# Substitutions in a minibinder against glycine cleavage system H protein

The target is a bacterial glycine cleavage system H protein, the lipoyl-bearing carrier that shuttles intermediates between the enzymes of glycine breakdown.

Target sequence: MAKELLVPDNLLYTREHEWVLLLQNGNARVGITDYAQHELGDIVHVEMPEVEKRLEKGDTAAEIESVKSVASVYAPVTGTVVACNESLDPADVNGNPYDKGWLFEMSCDTTDGLLNPTEYRGIIS

Starting sequence of the 65-residue binder: SMEEATRYYLELAAREGEKVVKRILYKELKRLRKMGPEAAEELAFVRLLMRDVWQGMREARAAAQ

This is the structural model for those sequences.
């Protein structure tokens, strides 16, 4: 059987294949889904947002370069970038997208419009 | 060749550091992306080169543990 793409139950999602982890301090940690990394292929570079940059939901926050193409990572919420994953190995975005492969964190006042895991599974099916 | 270029950058990483190699290849990648379709073949080559060099650097770090 082909291996199923993971969609963790503890995250929120966008239609653009970003995931959001709400941290205890209210900030949002952001990355791309297992589905997205699979579609992109081997990732060779991530261009991070600047720390302290103000982003509106839907703005381009980061860019991912793969062996096949470049893709935008859109801000899943409105807020300010508070941190980037300075130790990121691009291969971890492929192999460990929900843990080591996280991209950046930002402030987050609302998660309105984000999808729960069931809704997201419906999009990638 | 891809093999010759990969070896060159891995040797450069060992001598000058991984950050020097990353800066060089990322700068080249950005330059080629701005050139448009004329650079498509060279861009594809650089993307694959980056993958191979990153893998080699990763393997070198693992061997040193």
């Amino acid at each position: 059987m082909a291996k199923e793409l993971l969609v963790p139950d503890n995250l929120l999602y966008t239609r653009e294949h970003e995931w959001v982890l709400l941290l205890q301090n209210g900030n949002a940690r952001v990355g791309i889904t297992d589905y997205a990394q699979h579609e992109l292929g081997d990732i060779v570079h991530v261009e991070m947002p600047e720390v302290e940059k103000r982003l509106e939901k839907g703005d381009t926050a980061a860019e991912i370069e793969s062996v096949k193409s470049v893709a935008s990572v859109y801000a899943p919420v409105t807020g300010t970038v508070v941190a980037c994953n300075e130790s990121l190995d691009p291969a971890d975005v492929n192999g460990n997208p929900y843990d080591k492969g996280w991209l950046f964190e930002m402030s987050c006042d609302t998660t309105d419009g984000l999808l729960n895991p069931t809704e997201y599974r419906g999009i990638i099916s | 060749s891809m093999e010759e270029a990969t070896r060159y950058y891995l040797e450069l990483a060992a001598r000058e550091g991984e950050k020097v190699v990353k800066r060089i290849l990322y700068k080249e990648l950005k330059r080629l992306r701005k050139m448009g379709p004329e650079a498509a073949e060279e861009l594809a080559f650089v993307r694959l080169l980056m993958r191979d060099v990153w893998q080699g650097m990763r393997e070198a770090r693992a061997a040193a543990q």

The site on the target includes strand residues Val44, His45, Glu47, Glu63, Glu65, Ser66 and Val70, along with loop residues Asp42, Val67 and Asp89. The binder faces it with its second and third helices. All structures and binding effects described here come from a structure prediction model, not from experiments. Each trial is compared with the parent sequence, meaning the best design up to that point.

## Trial 1: Lysine in place of Arg33

Q: Arg33, on the binder's second helix, forms salt bridges with target Glu63 and Glu65 and rests against Val70. What happens with lysine here?

A: Predicted binding is weaker, so arginine stays. The model cannot place the variant reliably. Lysine keeps the charge, but its shorter side chain and single amino group may span the glutamates less well than arginine's broad guanidinium group.

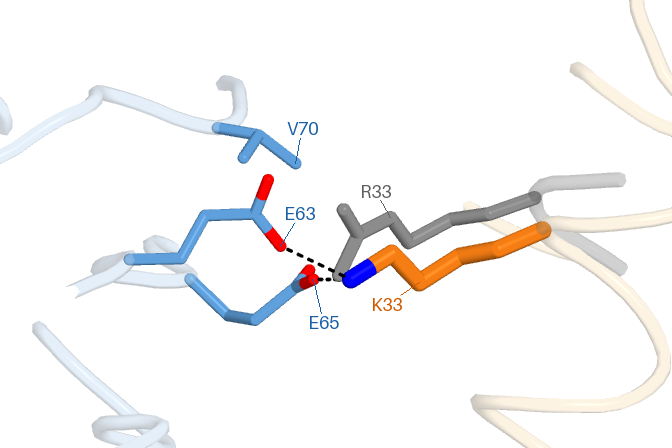
Lysine (orange) in place of binder Arg33 (gray), with target Glu63, Glu65 and Val70 (blue). Throughout, dashed lines are the polar contacts of just the one model drawn; the description keeps to bonds found in a majority of the models.

## Trial 2: Tyrosine in place of Arg33

Q: Tyrosine offers a ring and a hydroxyl. How does it compare with binder Arg33 beside target Glu63, Glu65 and Val70?

A: Predicted affinity decreases sharply, and the substitution is dropped. No dependable arrangement of the complex emerges, plausibly because a neutral ring cannot replace the attraction to the glutamates.

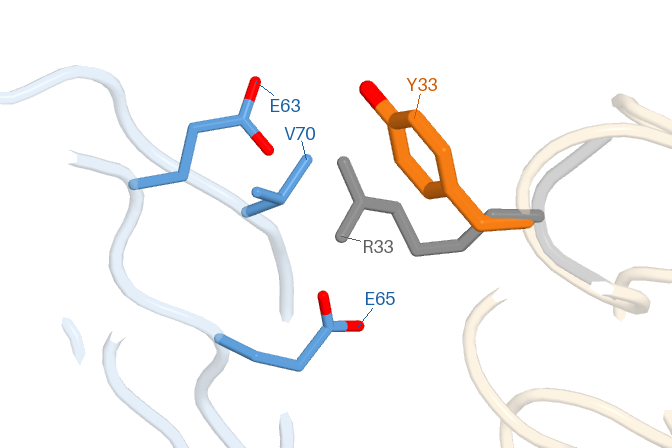
Tyrosine in place of binder Arg33, overlaid on the parent's pose, with target Glu63, Glu65 and Val70.

## Trial 3: Methionine in place of Arg33

Q: Binder Arg33 reaches target Val70 and the glutamates with a long, flexible side chain. What does flexible, uncharged methionine do?

A: By the model, this variant is far less likely to bind, and the parent sequence stands. Its position on the target is uncertain, but the result suggests that flexibility and nonpolar surface are not enough here.

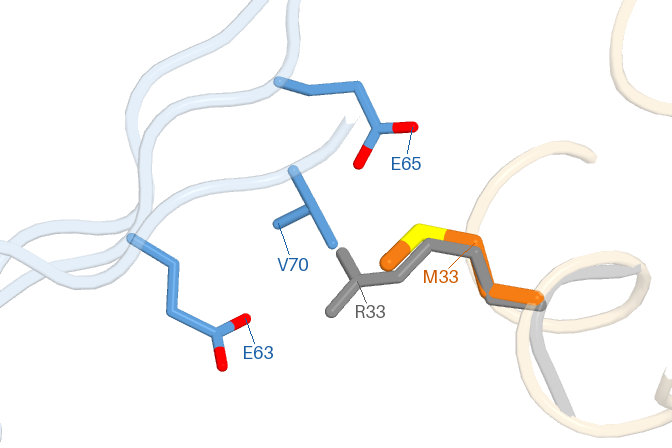
Methionine in place of binder Arg33, overlaid on the parent's pose, with target Glu63, Glu65 and Val70.

## Trial 4: Serine in place of Leu29

Q: Leu29, on the binder's second helix, lies against target Glu65. What follows from putting small, polar serine there?

A: Predicted affinity increases, and Ser29 joins the parent sequence. It forms a hydrogen bond with Glu65, and a hydroxyl probably suits that carboxylate better than a hydrocarbon does. Binder Lys30 also gains a salt bridge to target Glu47, while binder Arg33 loses its bridge to Glu65, so the benefit may not be purely local.

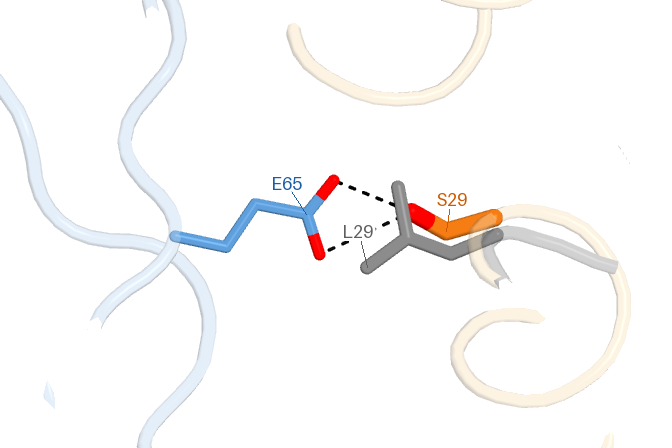
Serine in place of binder Leu29, with target Glu65.

## Trial 5: Leucine in place of Arg51

Q: Arg51, on the binder's third helix, contacts target Asp42 and Val67 and forms a salt bridge with the aspartate. How does leucine fare?

A: Predicted binding is stronger, and Leu51 is carried forward. It gives up the salt bridge, still touches Asp42 and Val67, and adds target Val44. Binder Arg33 also regains its bridge to target Glu65. Covering the valines with a nonpolar side chain seems to be worth more than the lost charge pair.

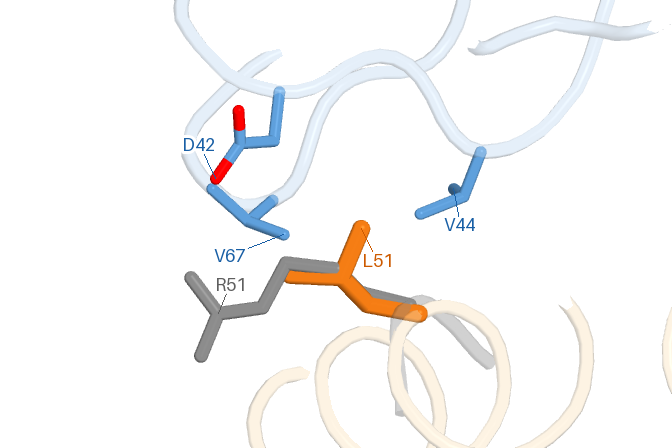
Leucine in place of binder Arg51, with target Asp42, Val44 and Val67.

## Trial 6: Asparagine in place of Tyr26

Q: Tyr26, on the binder's second helix, leans on target His45. What is the effect of the smaller, polar asparagine?

A: Predicted binding is much weaker, so tyrosine remains. The model gives no trustworthy placement from which to read contacts. Asparagine may be too short and polar to cover the histidine ring.

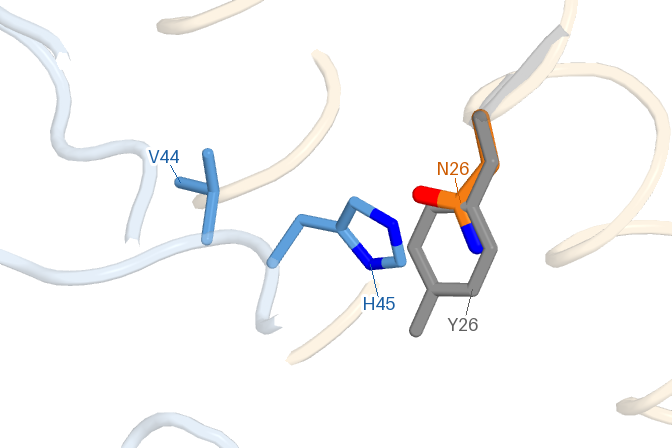
Asparagine in place of binder Tyr26, overlaid on the parent's pose, with target Val44 and His45.

## Trial 7: Lysine in place of Arg47

Q: Arg47, on the binder's third helix, lies across target Glu65 and Val67, forming a salt bridge with the glutamate. How does lysine compare?

A: Predicted affinity decreases greatly, and arginine is kept. Lysine retains those contacts and adds a hydrogen bond to the backbone of target Ser66, though binder Leu48 loses touch with Val67. That loss may contribute, but the contacts do not explain so large a drop.

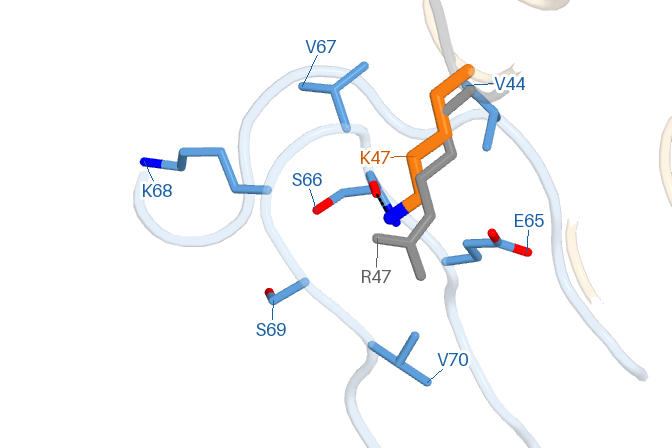
Lysine in place of binder Arg47, with target Val44 and Glu65 through Val70.

## Trial 8: Isoleucine in place of Tyr26

Q: Binder Tyr26 still sits against target His45. What happens with branched, nonpolar isoleucine?

A: The variant is more likely to bind, by the model, and becomes the parent sequence. Ile26 keeps the His45 contact, so the contacts alone do not explain the gain. Together with the asparagine result, this suggests that the position needs nonpolar bulk, which does not have to be aromatic.

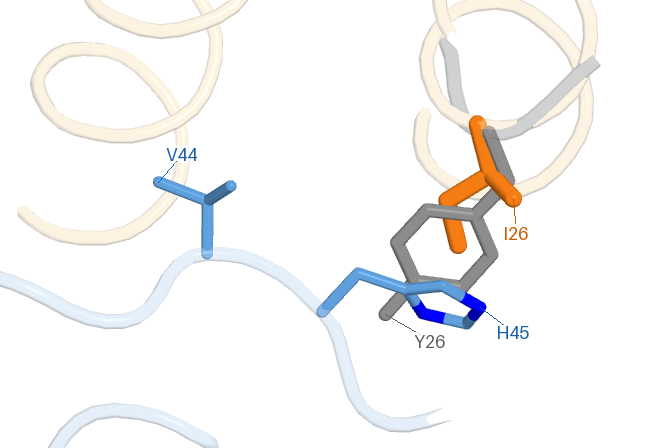
Isoleucine in place of binder Tyr26, with target Val44 and His45.

## Trial 9: Leucine in place of Arg47

Q: Binder Arg47 now has a hydrogen bond to the backbone of target Ser66, besides pairing with Glu65 and touching Val67. What does leucine do here?

A: Predicted binding is far weaker, and the parent sequence is unchanged. The model is unsure where this variant sits. Leucine's side chain can form neither a salt bridge nor a hydrogen bond, which probably matters, although the lysine result indicates that charge alone is insufficient.

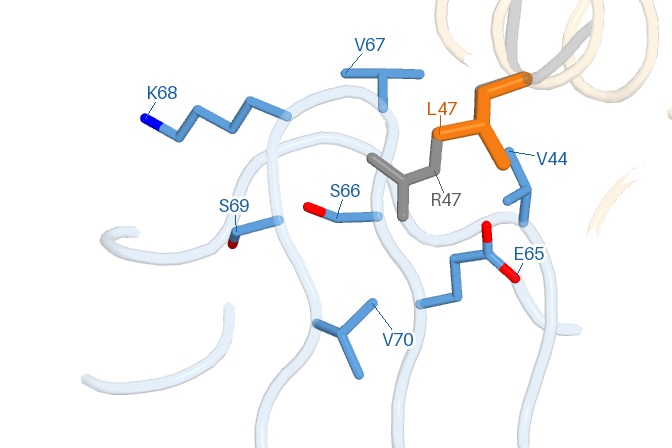
Leucine in place of binder Arg47, overlaid on the parent's pose, with target Val44 and Glu65 through Val70.

## Trial 10: Lysine in place of Gln55

Q: Gln55, on the binder's third helix, makes no lasting contact with the target. What does adding a positive charge there do?

A: Predicted affinity is essentially unchanged, and glutamine stays. Lysine finds no consistent partner either, which suggests that an unpaired charge here adds little, even against an acidic site.

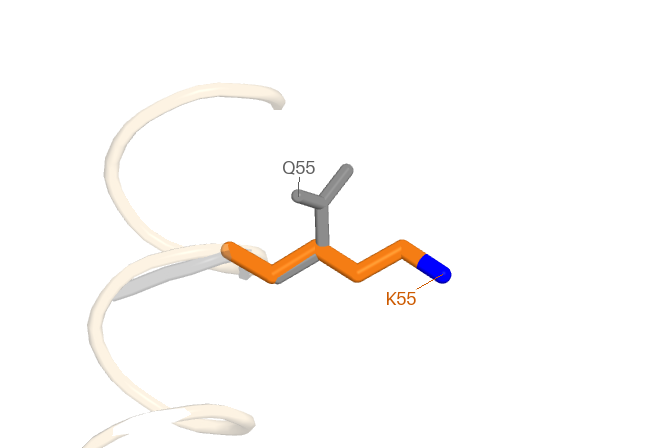
Lysine in place of binder Gln55, with no target residue near enough to draw.

## Trial 11: Tyrosine in place of Trp54

Q: Trp54, on the binder's third helix, covers target Val44 and forms a hydrogen bond with its backbone. How does another aromatic hydrogen bond donor compare?

A: The model finds the variant less likely to bind, so tryptophan is retained. Tyrosine only grazes Val44, and the hydrogen bond is gone. The larger indole probably has the geometry to provide packing and hydrogen bonding at once.

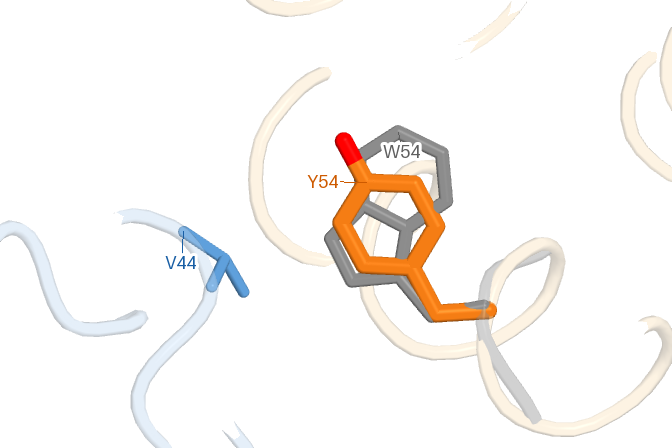
Tyrosine in place of binder Trp54, with target Val44.

## Trial 12: Asparagine in place of Arg33

Q: In the current parent sequence, Arg33 bridges target Glu63 and Glu65 and touches Val70. What happens with a short, neutral amide?

A: Predicted affinity decreases, and the substitution is set aside. Asparagine merely brushes Val70, while binder Arg47 picks up a contact with target Ser69. The lost salt bridges are the likely cost, since asparagine lacks both charge and reach.

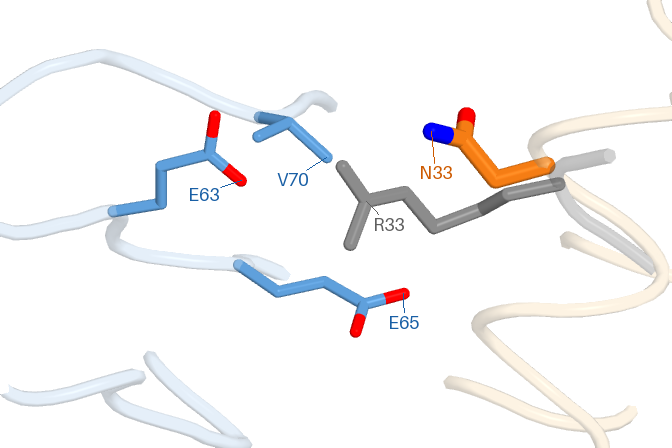
Asparagine in place of binder Arg33, with target Glu63, Glu65 and Val70.

## Trial 13: Tyrosine in place of Arg33

Q: The binder now carries Ile26, Ser29 and Leu51, with Arg33 engaging target Glu63, Glu65 and Val70. How does tyrosine fare in this setting?

A: Predicted binding is again much weaker, and Arg33 stays. Tyrosine makes no stable contact with the target, and the binder shifts position. This suggests that the arginine helps hold the binder in place.

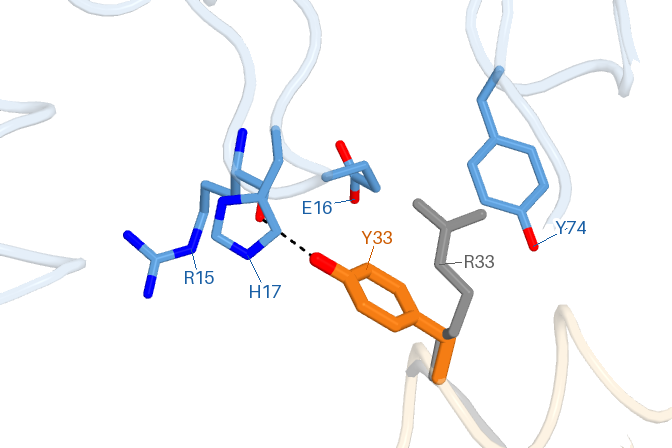
Tyrosine in place of binder Arg33, with the parent overlaid on the variant's pose and target Arg15, Glu16, His17 and Tyr74 drawn.

## Trial 14: Lysine in place of Arg47

Q: Binder Arg47 engages target Glu65, Val67 and the Ser66 backbone. What does lysine do now that the binder has Ile26?

A: This variant is less likely to bind, by the model, and is not kept. The penalty is smaller than in trial 7. Lysine makes the same contacts as arginine, so they leave the decline unexplained. Perhaps the flat guanidinium group fits this surface better.

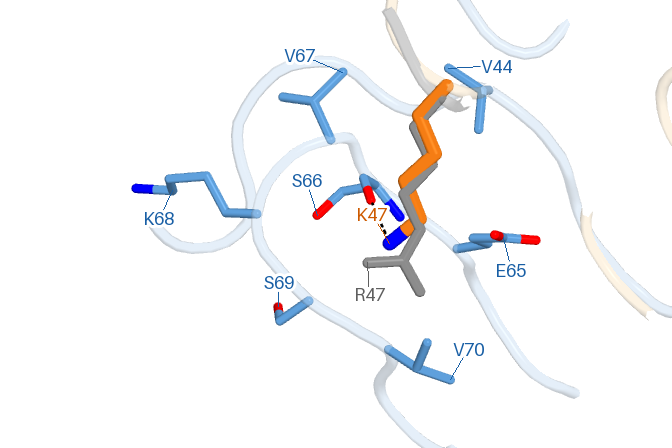
Lysine in place of binder Arg47, with target Val44 and Glu65 through Val70.

## Trial 15: Isoleucine in place of Arg58

Q: Arg58, on the binder's third helix, forms a salt bridge with target Asp89. What is the effect of isoleucine?

A: Predicted binding is weaker, so arginine remains. Isoleucine only skims target Asp89 and Ala91. Unlike binder Leu51, it apparently finds too little nonpolar surface to repay a lost salt bridge.

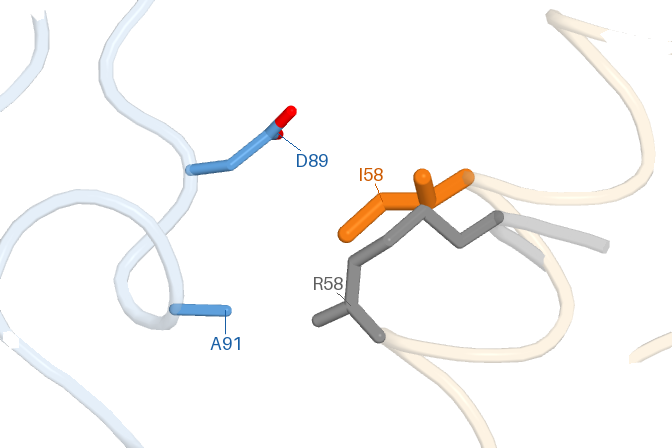
Isoleucine in place of binder Arg58, with target Asp89 and Ala91.

## Trial 16: Tyrosine in place of Arg58

Q: Tyrosine is longer than isoleucine and can donate a hydrogen bond. How does it do where binder Arg58 pairs with target Asp89?

A: Predicted affinity decreases steeply, and the parent sequence stands. Tyrosine makes only glancing contact with Asp89. Losing the charge pair probably hurts both variants at this position, though the contacts do not show why tyrosine costs more.

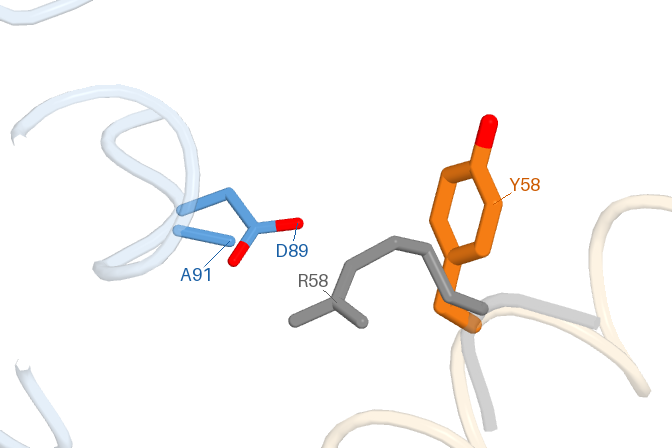
Tyrosine in place of binder Arg58, with target Asp89 and Ala91.

## The resulting design

The best design comes from trial 8 and carries isoleucine in place of Tyr26, serine in place of Leu29 and leucine in place of Arg51. Its predicted binding is far stronger than that of the starting design, and the model is confident about its interface.

Final sequence: SMEEATRYYLELAAREGEKVVKRILIKESKRLRKMGPEAAEELAFVRLLMLDVWQGMREARAAAQ

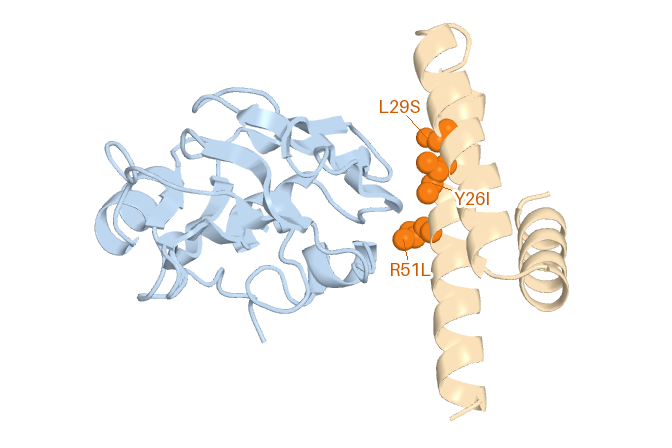
The final complex, with the target in pale blue, the binder in pale orange and the substituted side chains as orange spheres.

## What this target wants from a binder

The predictions favor arginine at binder positions 33, 47 and 58. Arg33 pairs with target Glu63 and Glu65, Arg47 with Glu65 and the Ser66 backbone, and Arg58 with Asp89. They also favor nonpolar bulk over the target's histidine and valines: binder Ile26 on His45, Leu51 on Val44 and Val67, and Trp54 on Val44, where it adds a backbone hydrogen bond. At binder position 29, beside target Glu65, serine's small hydroxyl side chain is preferred to leucine.

Binder Lys30 and Arg61 pair with target Glu47 and Asp89, and binder Leu48 and Met50 touch target Val67 and Val44, respectively. No trial varies these positions, so their importance is untested.

The predictions argue against neutral residues at binder positions 33, 47 and 58, and against even lysine at 33 or 47. They also disfavor a short polar side chain at 26 and tyrosine at 54. Positive charge appears useful only at particular positions, since it adds nothing evident at 55, and at 51 leucine outperforms an arginine that has a salt bridge.